The target was a 4'-phosphopantetheinyl transferase domain-containing protein from Fungi incertae sedis.

Target sequence: MILGIGVDVLHVPRLQRLVRLRPERFLTRILTKVEQSEFRQQLREMELTTGQAEAAVTSPPPVKTVVPKAIESDASIRYLATRWALKEATYKALYPRHKLVWQDVTVYKKDGKPGLLIHGQENLGIASSHASVSHDGEYVFAQVVLESR

Starting minibinder sequence: NKEEEDRKEYNRLEKIIFKEIDDIDDDDDDAAVLKKELKIDAEALFGSGKATLYDVLLFYSSLLRFLDLFN

Predicted starting complex, target first:
């Protein structure tokens, strides 16, 4: 049985402005700890391949307190936009019965397809979740369908 | 009366939404664009004549999550 359906449409330049304005806050508020670890590793790898490798190898590893400029890359923005849109769609699928927060949803990929891990999913009556994302021009579209047992 | 209570809440939220948007610090160019876009969205929502209390509550919930990042 369908518990809910949620859709979100995101204008990517709006997200880019948020990321430029508050990069550290964006990451810590929007991404779960698992997602933050994954994304920061991807940023480190980007910087190593773009000419930062010599500094990283020859000095002690710095405490990562500064978000690198690689966060503004197309790949980074697509990663963040996808997660924003999927988490918004998930929120709308359960609203107003349940009011999720950003940290309640972890987006993962399996075989190139997005999946959702929703905190407390069993207590919310969610047996399964289905997610799809599409891109067209400057827009990202996300749809989430939640099924009950 | 539920309809009257919904109308009062609708009107209360409209005032709060525009105040929260107007209070956004726009000293940064990106912040100024974001503030302008939010104001356009709110004007479209309330100016449509079709928004329900549910639509307004959902918009306000999204605005609060946005402001948590912005401020």
């Amino acid at each position: 049985m369908i518990l809910g359906i949620g859709v979100d449409v995101l204008h990517v330049p709006r997200l880019q402005r948020l990321v430029r304005l508050r990069p550290e806050r964006f990451l810590t508020r929007i991404l779960t700890k698992v997602e933050q670890s994954e994304f920061r590793q991807q940023l480190r790898e980007m910087e190593l391949t773009t000419g930062q490798a010599e500094a990283a190898v020859t000095s002690p590893p710095p405490v990562k307190t500064v978000v690198p400029k690689a966060i503004e890359s197309d790949a980074s923005i697509r990663y963040l936009a996808t997660r924003w849109a999927l988490k918004e769609a998930t929120y709308k699928a359960l609203y107003p019965r349940h009011k999720l927060v950003w940290q309640d949803v972890t987006v993962y990929k399996k075989d190139g397809k997005p999946g959702l891990l929703i905190h407390g999913q069993e207590n919310l009556g969610i047996a399964s979740s289905h997610a799809s994302v599409s891109h067209d021009g400057e827009y990202v579209f996300a749809q989430v369908v939640l099924e009950s047992r | 009366n539920k309809e009257e209570e919904d109308r009062k809440e609708y009107n209360r939220l409209e005032k709060i939404i525009f105040k929260e948007i107007d209070d956004i610090d726009d000293d940064d160019d990106d912040a100024a664009v974001l503030k302008k876009e939010l104001k356009i969205d709110a004007e479209a929502l309330f100016g449509s004549g079709k928004a329900t209390l549910y639509d307004v509550l959902l918009f306000y919930s999204s605005l609060l999550r946005f402001l948590d990042l912005f401020n």

All structures and effects on binding described here were computed by a predictive model, and none was measured in a laboratory.

Taken as a pair, the binder mutations Leu34→Ile and Tyr54→Phe appeared roughly neutral for predicted binding. In helix 2, Leu34 had rested against the target's Arg14, Arg17 and Leu18, and isoleucine kept the latter two. In helix 3, phenylalanine met the target's Tyr95 as tyrosine had, suggesting that the ring mattered more than its hydroxyl. The starting design remained the parent sequence, the standard against which the next variant was compared.

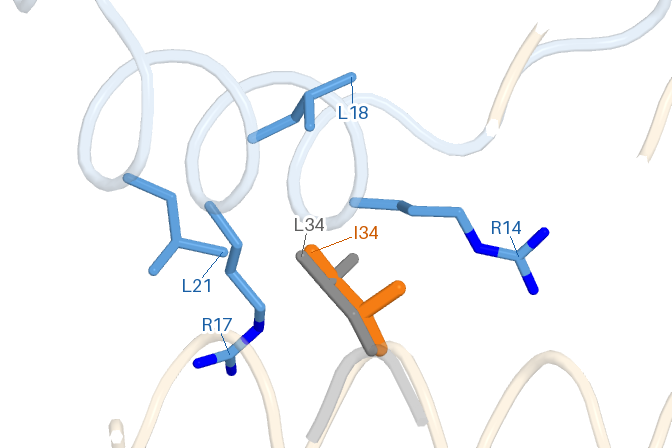
Leu34→Ile beside target residues Arg14, Arg17, Leu18 and Leu21, with the old side chain in gray, the new one in orange and the target's residues in blue. Here and below, any dashes link polar atoms that lie close in one sampled model; some don't hold up in repeat predictions, and the text doesn't count them.

The outcome of Asp30→Gln with Leu57→Val was a severe predicted destabilization of the complex. Asp30, in helix 2, had lain against the target's Arg17 and formed a salt bridge with its Arg20, while Leu57, in helix 3, had only grazed its Tyr95. The variant could not be placed reliably on the target and was dropped. Loss of the charge pair or valine's poor fit to a helix may have contributed, but the two effects could not be separated.

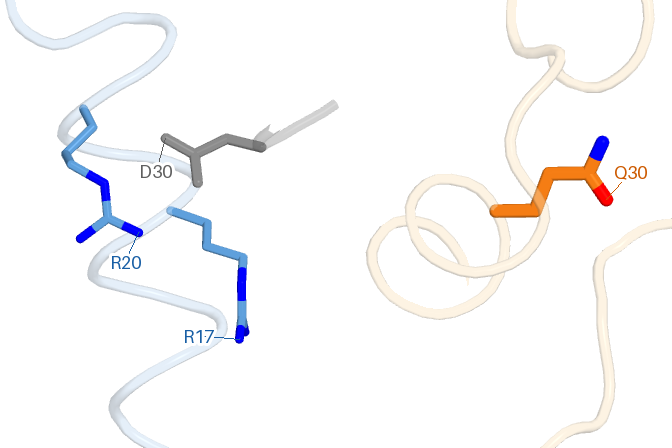
Asp30→Gln, superimposed on the parent's pose, near target residues Arg17 and Arg20.

Ser62→Met could be thought of as an upgrade to predicted binding. From the middle of helix 3, serine had scarcely reached the target's Glu88, whereas methionine lay against Glu88, Tyr91 and Lys92. A flexible, uncharged side chain probably suited a surface formed by an aromatic ring and the hydrocarbon stems of charged residues. The binder also gained backbone hydrogen bonds from Leu57 and Leu58 to the target's Tyr95, and a hydrogen bond from Arg65 to the backbone of the target's Leu100. This variant became the parent sequence.

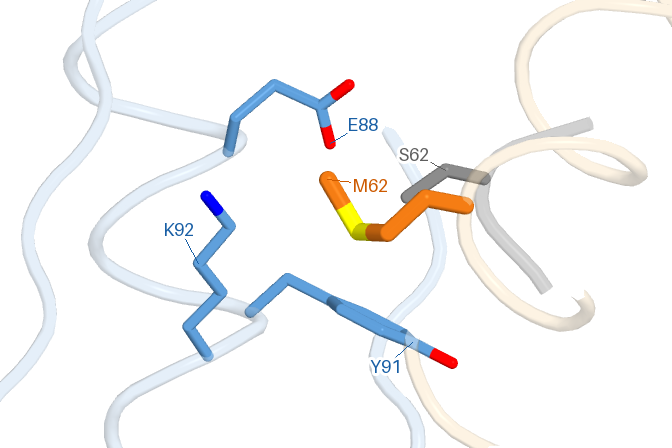
Ser62→Met with target residues Glu88, Tyr91 and Lys92.

When Leu38→Glu was made, predicted recognition of the target deteriorated sharply. Leu38, in helix 2, had only brushed the target's Arg14. Glutamate might have paired with that arginine, yet no dependable binding pose emerged. So slight a contact did not explain the loss, although the leucine may have supported the binder's own fold. Leu38 was retained.

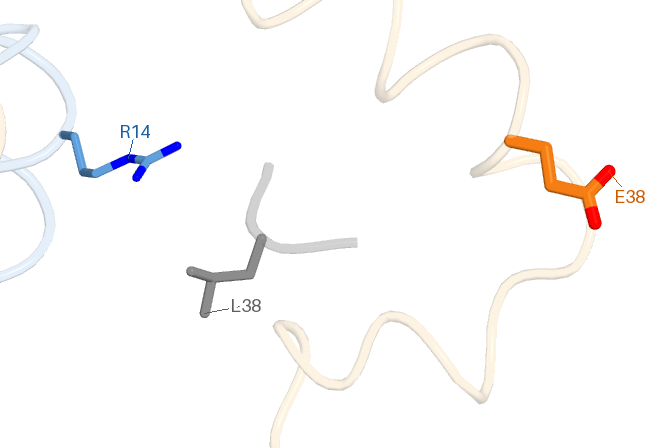
Leu38→Glu, superimposed on the parent's pose, near the target's Arg14.

Taken on its own, Leu57→Lys appeared to favor binding in the prediction. Both residues made the same backbone hydrogen bond to the target's Tyr95, so the contacts offered no explanation. Lysine may simply have been better suited than leucine to a partly exposed site at the edge of the interface. It joined Met62 in the parent sequence.

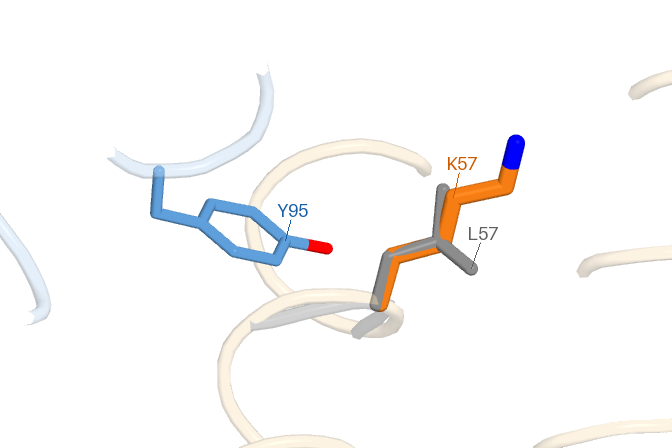
Leu57→Lys beside the target's Tyr95.

The outcome of Leu34→Phe with Arg65→Met was a much less stable modelled complex. Phenylalanine touched the target's Leu18 but gave up Arg14 and Arg17. In helix 3, Arg65 had formed a salt bridge with the target's Glu88 and a hydrogen bond to the backbone of its Leu100, while resting against its Tyr91 and Trp102. Methionine preserved only the contacts with those rings, and the binder's Lys57 also lost its bond to the target's Tyr95. Either mutation could have been costly, and neither was kept.

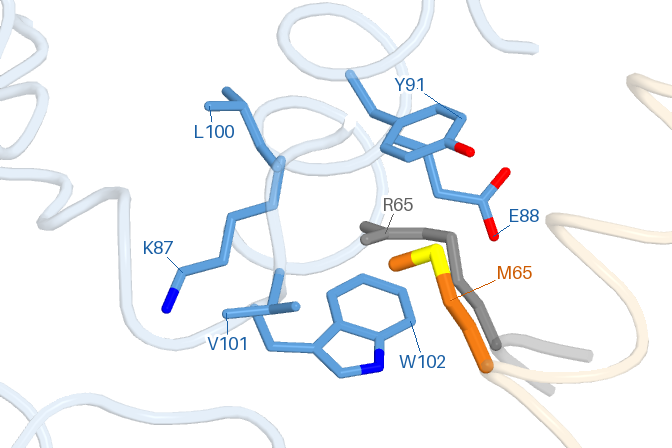
Arg65→Met among target residues including Glu88, Tyr91, Leu100 and Trp102.

Leu64→Met could be regarded as a neutral mutation for predicted binding. Although this position lay in helix 3, neither side chain made lasting contact with the target, which probably explained why one nonpolar residue served about as well as another. The parent sequence stayed as it was.

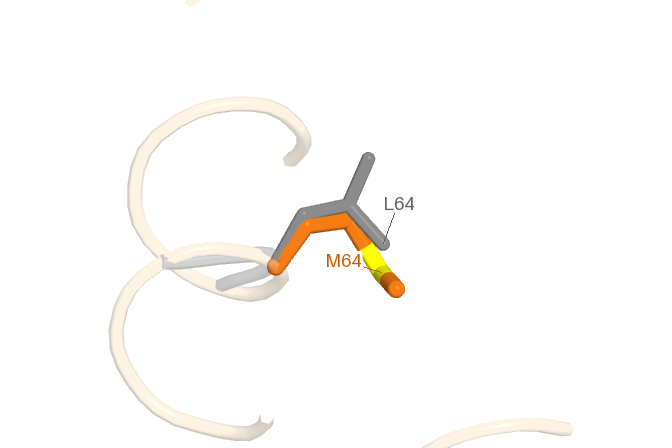
Leu64→Met, with no target residue near enough to be drawn.

When Met62→Tyr was introduced, computed recognition of the target became far poorer. Tyrosine formed a hydrogen bond with the target's Arg14 but abandoned methionine's contacts with Glu88, Tyr91 and Lys92. Nearby, the binder's Arg65 lost its bond to the target's Leu100, and the binder's Phe66 parted from the target's Trp84. The rigid ring apparently could not settle where the flexible chain had, and Met62 was retained.

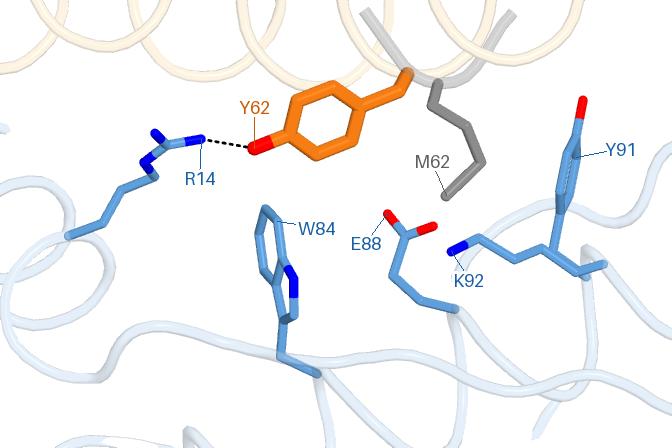
Met62→Tyr with target residues Arg14, Trp84, Glu88, Tyr91 and Lys92.

Taken alone, Met62→Lys appeared to disfavor predicted binding strongly. Lysine reached the target's Asp8 to form a salt bridge, but it no longer lay against Glu88 or Tyr91, and it brought its positive charge close to the target's Lys92. The bond from the binder's Arg65 to the target's Leu100 again disappeared. Repulsion and lost packing seemed to outweigh the new ion pair, and the variant was set aside.

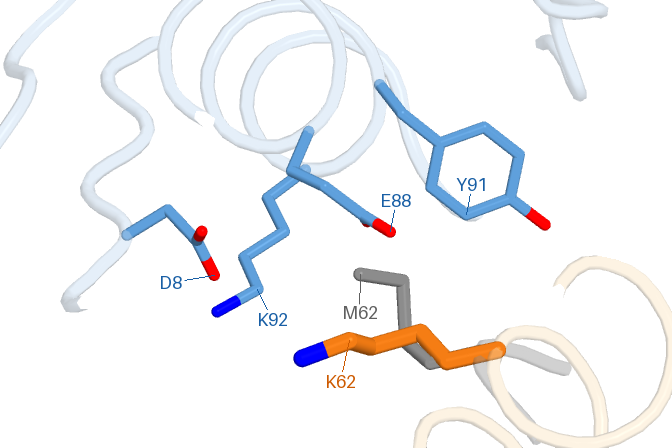
Met62→Lys with target residues Asp8, Glu88, Tyr91 and Lys92.

The outcome of Phe66→Trp with Phe70→Ile, both in helix 3, was a predicted stabilization of the complex. Phe66 had touched the target's Leu18 and Trp84, and the larger tryptophan kept both while extending to Leu10 and Arg14. Phe70 had leaned on the target's Leu21, whereas Ile70 made a backbone hydrogen bond to its Arg22. There were losses too: the binder's Ser61 gave up a hydrogen bond to the target's Tyr91, and the binder's Leu69 drew away from the target's Arg29 and Trp84. Fuller occupation of a largely nonpolar hollow by tryptophan was a plausible source of the gain, but neither mutation was tested alone. Both entered the parent sequence.

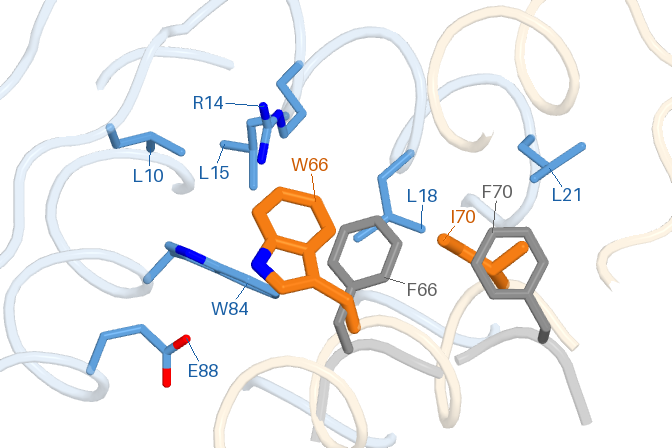
Phe66→Trp and Phe70→Ile among target residues including Leu10, Arg14, Leu18, Leu21 and Trp84.

Lys57→Gln with Met62→Arg amounted to a downgrade to predicted binding. Glutamine preserved the backbone hydrogen bond to the target's Tyr95. Arginine formed salt bridges with the target's Asp8 and Glu88 but, like lysine at this position, left Tyr91 and placed a positive charge beside Lys92. The binder's Trp66 also lost touch with the target's Leu10. The result was consistent with a preference for an uncharged residue at position 62, although Gln57 may have shared the cost. Neither mutation was carried forward.

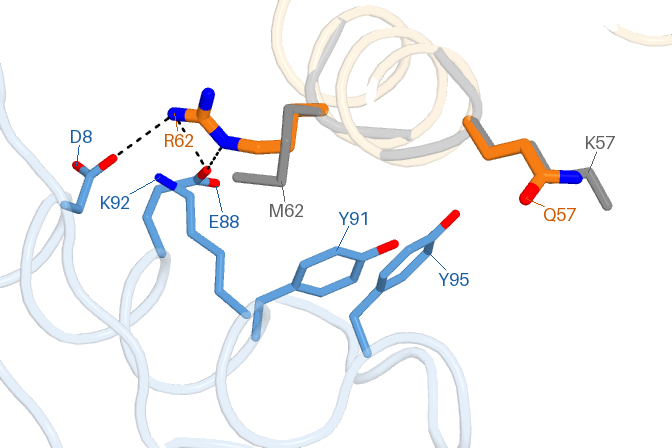
Met62→Arg and Lys57→Gln with target residues Asp8, Glu88, Tyr91, Lys92 and Tyr95.

When Leu69→Ile was made, predicted recognition of the target continued essentially unaltered. Near the end of helix 3, both isomers nestled against the target's Leu18, Phe26 and Ile30, with isoleucine exchanging contact with Arg25 for Arg22 and Arg29. This nonpolar patch seemed to tolerate either branching pattern. The parent sequence kept leucine.

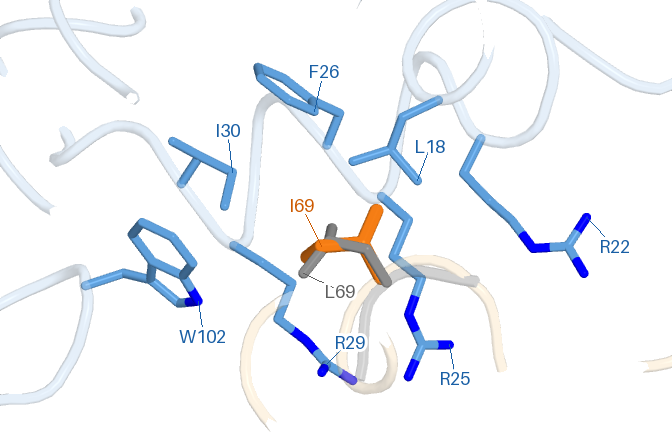
Leu69→Ile among target residues including Leu18, Arg22, Arg25, Phe26, Arg29 and Ile30.

Taken together, Ala31→Phe and Asp41→Gln, both in helix 2, appeared to disfavor binding heavily in the prediction. Phenylalanine kept alanine's contact with the target's Leu21 and added Arg22, but the binder's Leu34 came away from the target's Leu18, as though the bulky ring had shifted the helix. Asp41 had formed a salt bridge with the target's Arg14, which neutral glutamine only skimmed. Crowding, loss of charge or both could have been responsible, and the variant was discarded.

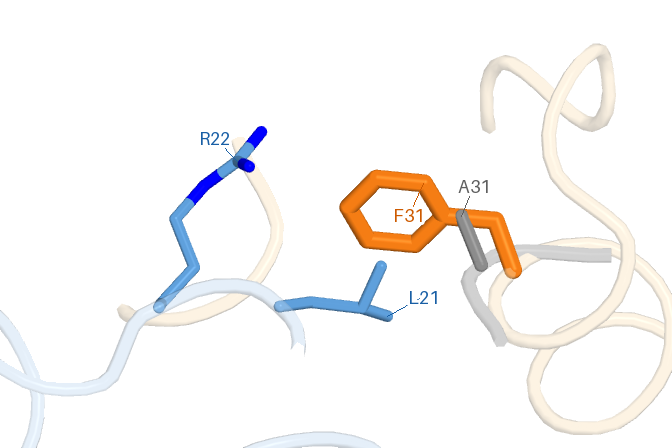
Ala31→Phe beside target residues Leu21 and Arg22.

The outcome of Arg65→Leu was a large loss in the predicted stability of the complex. Leucine still touched the target's Trp102, but the salt bridge to Glu88, the hydrogen bond to Leu100 and the contact with Tyr91 were gone. Unlike the earlier methionine variant, this one isolated position 65. Arginine probably served twice over, laying its long side chain against aromatic rings while its charged tip engaged polar partners. It was retained.

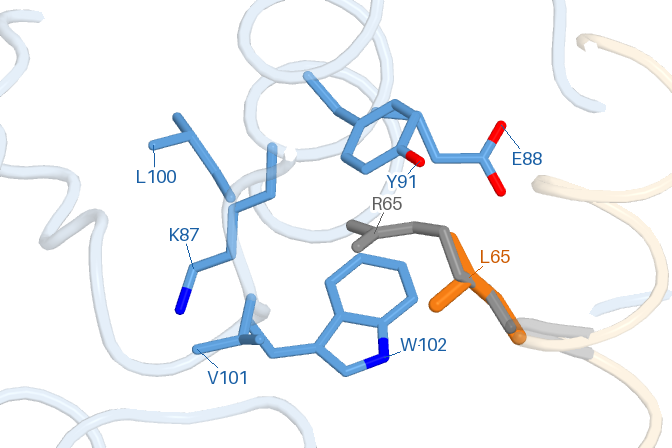
Arg65→Leu among target residues including Glu88, Tyr91, Leu100 and Trp102.

Asp68→Ile could be thought of as neutral for modelled binding. Isoleucine, late in helix 3, kept the backbone hydrogen bond to the target's Arg29 but could not reproduce aspartate's salt bridge with it. Meanwhile, the binder's Leu69 regained contact with the target's Arg29 and Trp84. Either the ion pair contributed little or the added packing offset its loss. The parent sequence was unchanged.

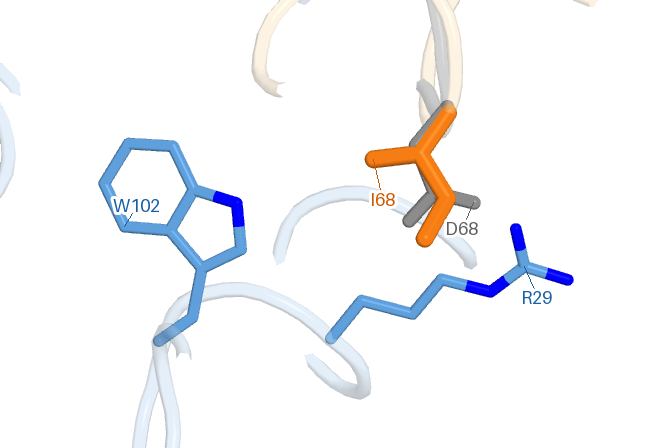
Asp68→Ile with target residues Arg29 and Trp102.

When Asp30→Ser and Glu37→Met were combined, predicted recognition of the target deteriorated. Serine stayed against the target's Arg17 but lost the salt bridge to Arg20. Methionine lay along the target's Arg14, where glutamate had paired with both Arg14 and Arg17. This arginine-rich helix seemed to reward opposite charge more than mere contact, though the share of each mutation was unresolved. Both acidic residues were kept.

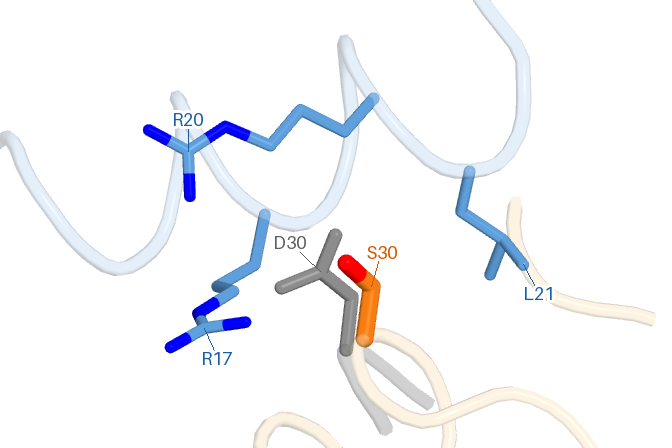
Asp30→Ser with target residues Arg17, Arg20 and Leu21.

Taken jointly, Val33→Asp and Asn71→Trp appeared to disfavor computed binding. In helix 2, aspartate kept valine's contact with the target's Arg17 and added a salt bridge to it. At the binder's C-terminus, tryptophan lost asparagine's backbone hydrogen bond to the target's Arg25 and made only glancing contact with Arg22 and Arg25. The neighboring binder residues Asp68 and Leu69 also rearranged their contacts. Disturbance of the terminus may have outweighed the new ion pair, or Asp33 may itself have been unfavorable. Neither mutation was adopted.

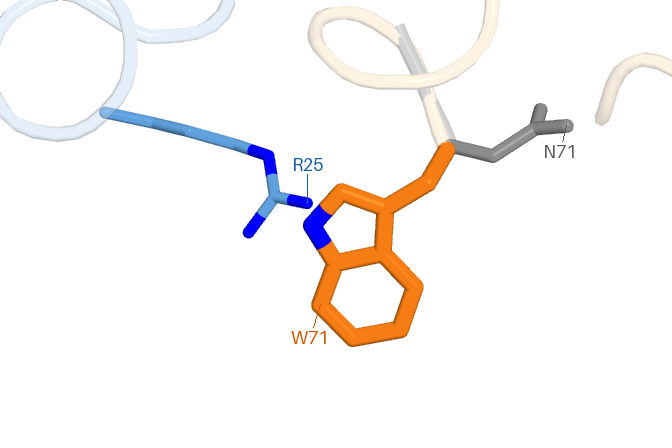
Asn71→Trp beside the target's Arg25.

The best design of the series carried Leu57→Lys, Ser62→Met, Phe66→Trp and Phe70→Ile. It was predicted to bind far better than the starting design, and its interface was modelled with confidence.

Final sequence: NKEEEDRKEYNRLEKIIFKEIDDIDDDDDDAAVLKKELKIDAEALFGSGKATLYDVKLFYSMLLRWLDLIN

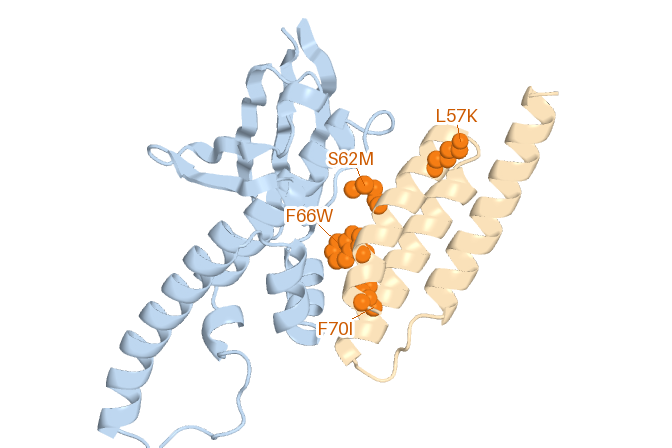
The whole final complex, with the target in pale blue, the binder in pale orange and the side chains that differ from the start as orange spheres.

Overall, the predictions favored a binder whose two contacting helices did different jobs. Helix 2 presented the acidic Asp30, Glu37 and Asp41 to the target's Arg14, Arg17 and Arg20, with the small Ala31 and aliphatic Leu34 between them. Every variant that removed one of these acids fared worse, although each carried a second mutation. Leucine was strongly preferred to glutamate at position 38, despite its slight contact with the target.

On helix 3, the clearest predicted preferences were for flexible, uncharged methionine at position 62, against the target's Glu88, Tyr91 and Lys92, and for arginine at position 65, engaging the target's Glu88, Tyr91, Leu100 and Trp102. The predictions also favored lysine at binder position 57 and, as a pair, isoleucine at 70 and a large tryptophan at 66 facing the target's Leu10, Leu18 and Trp84. Binder position 69 accepted leucine or isoleucine, and positions 64 and 68 tolerated the changes tried. By the same predictions, the things to avoid were a rigid ring or a positive charge at 62, a purely nonpolar residue at 65, and the assumption that an added salt bridge would repay the loss of well-fitted packing.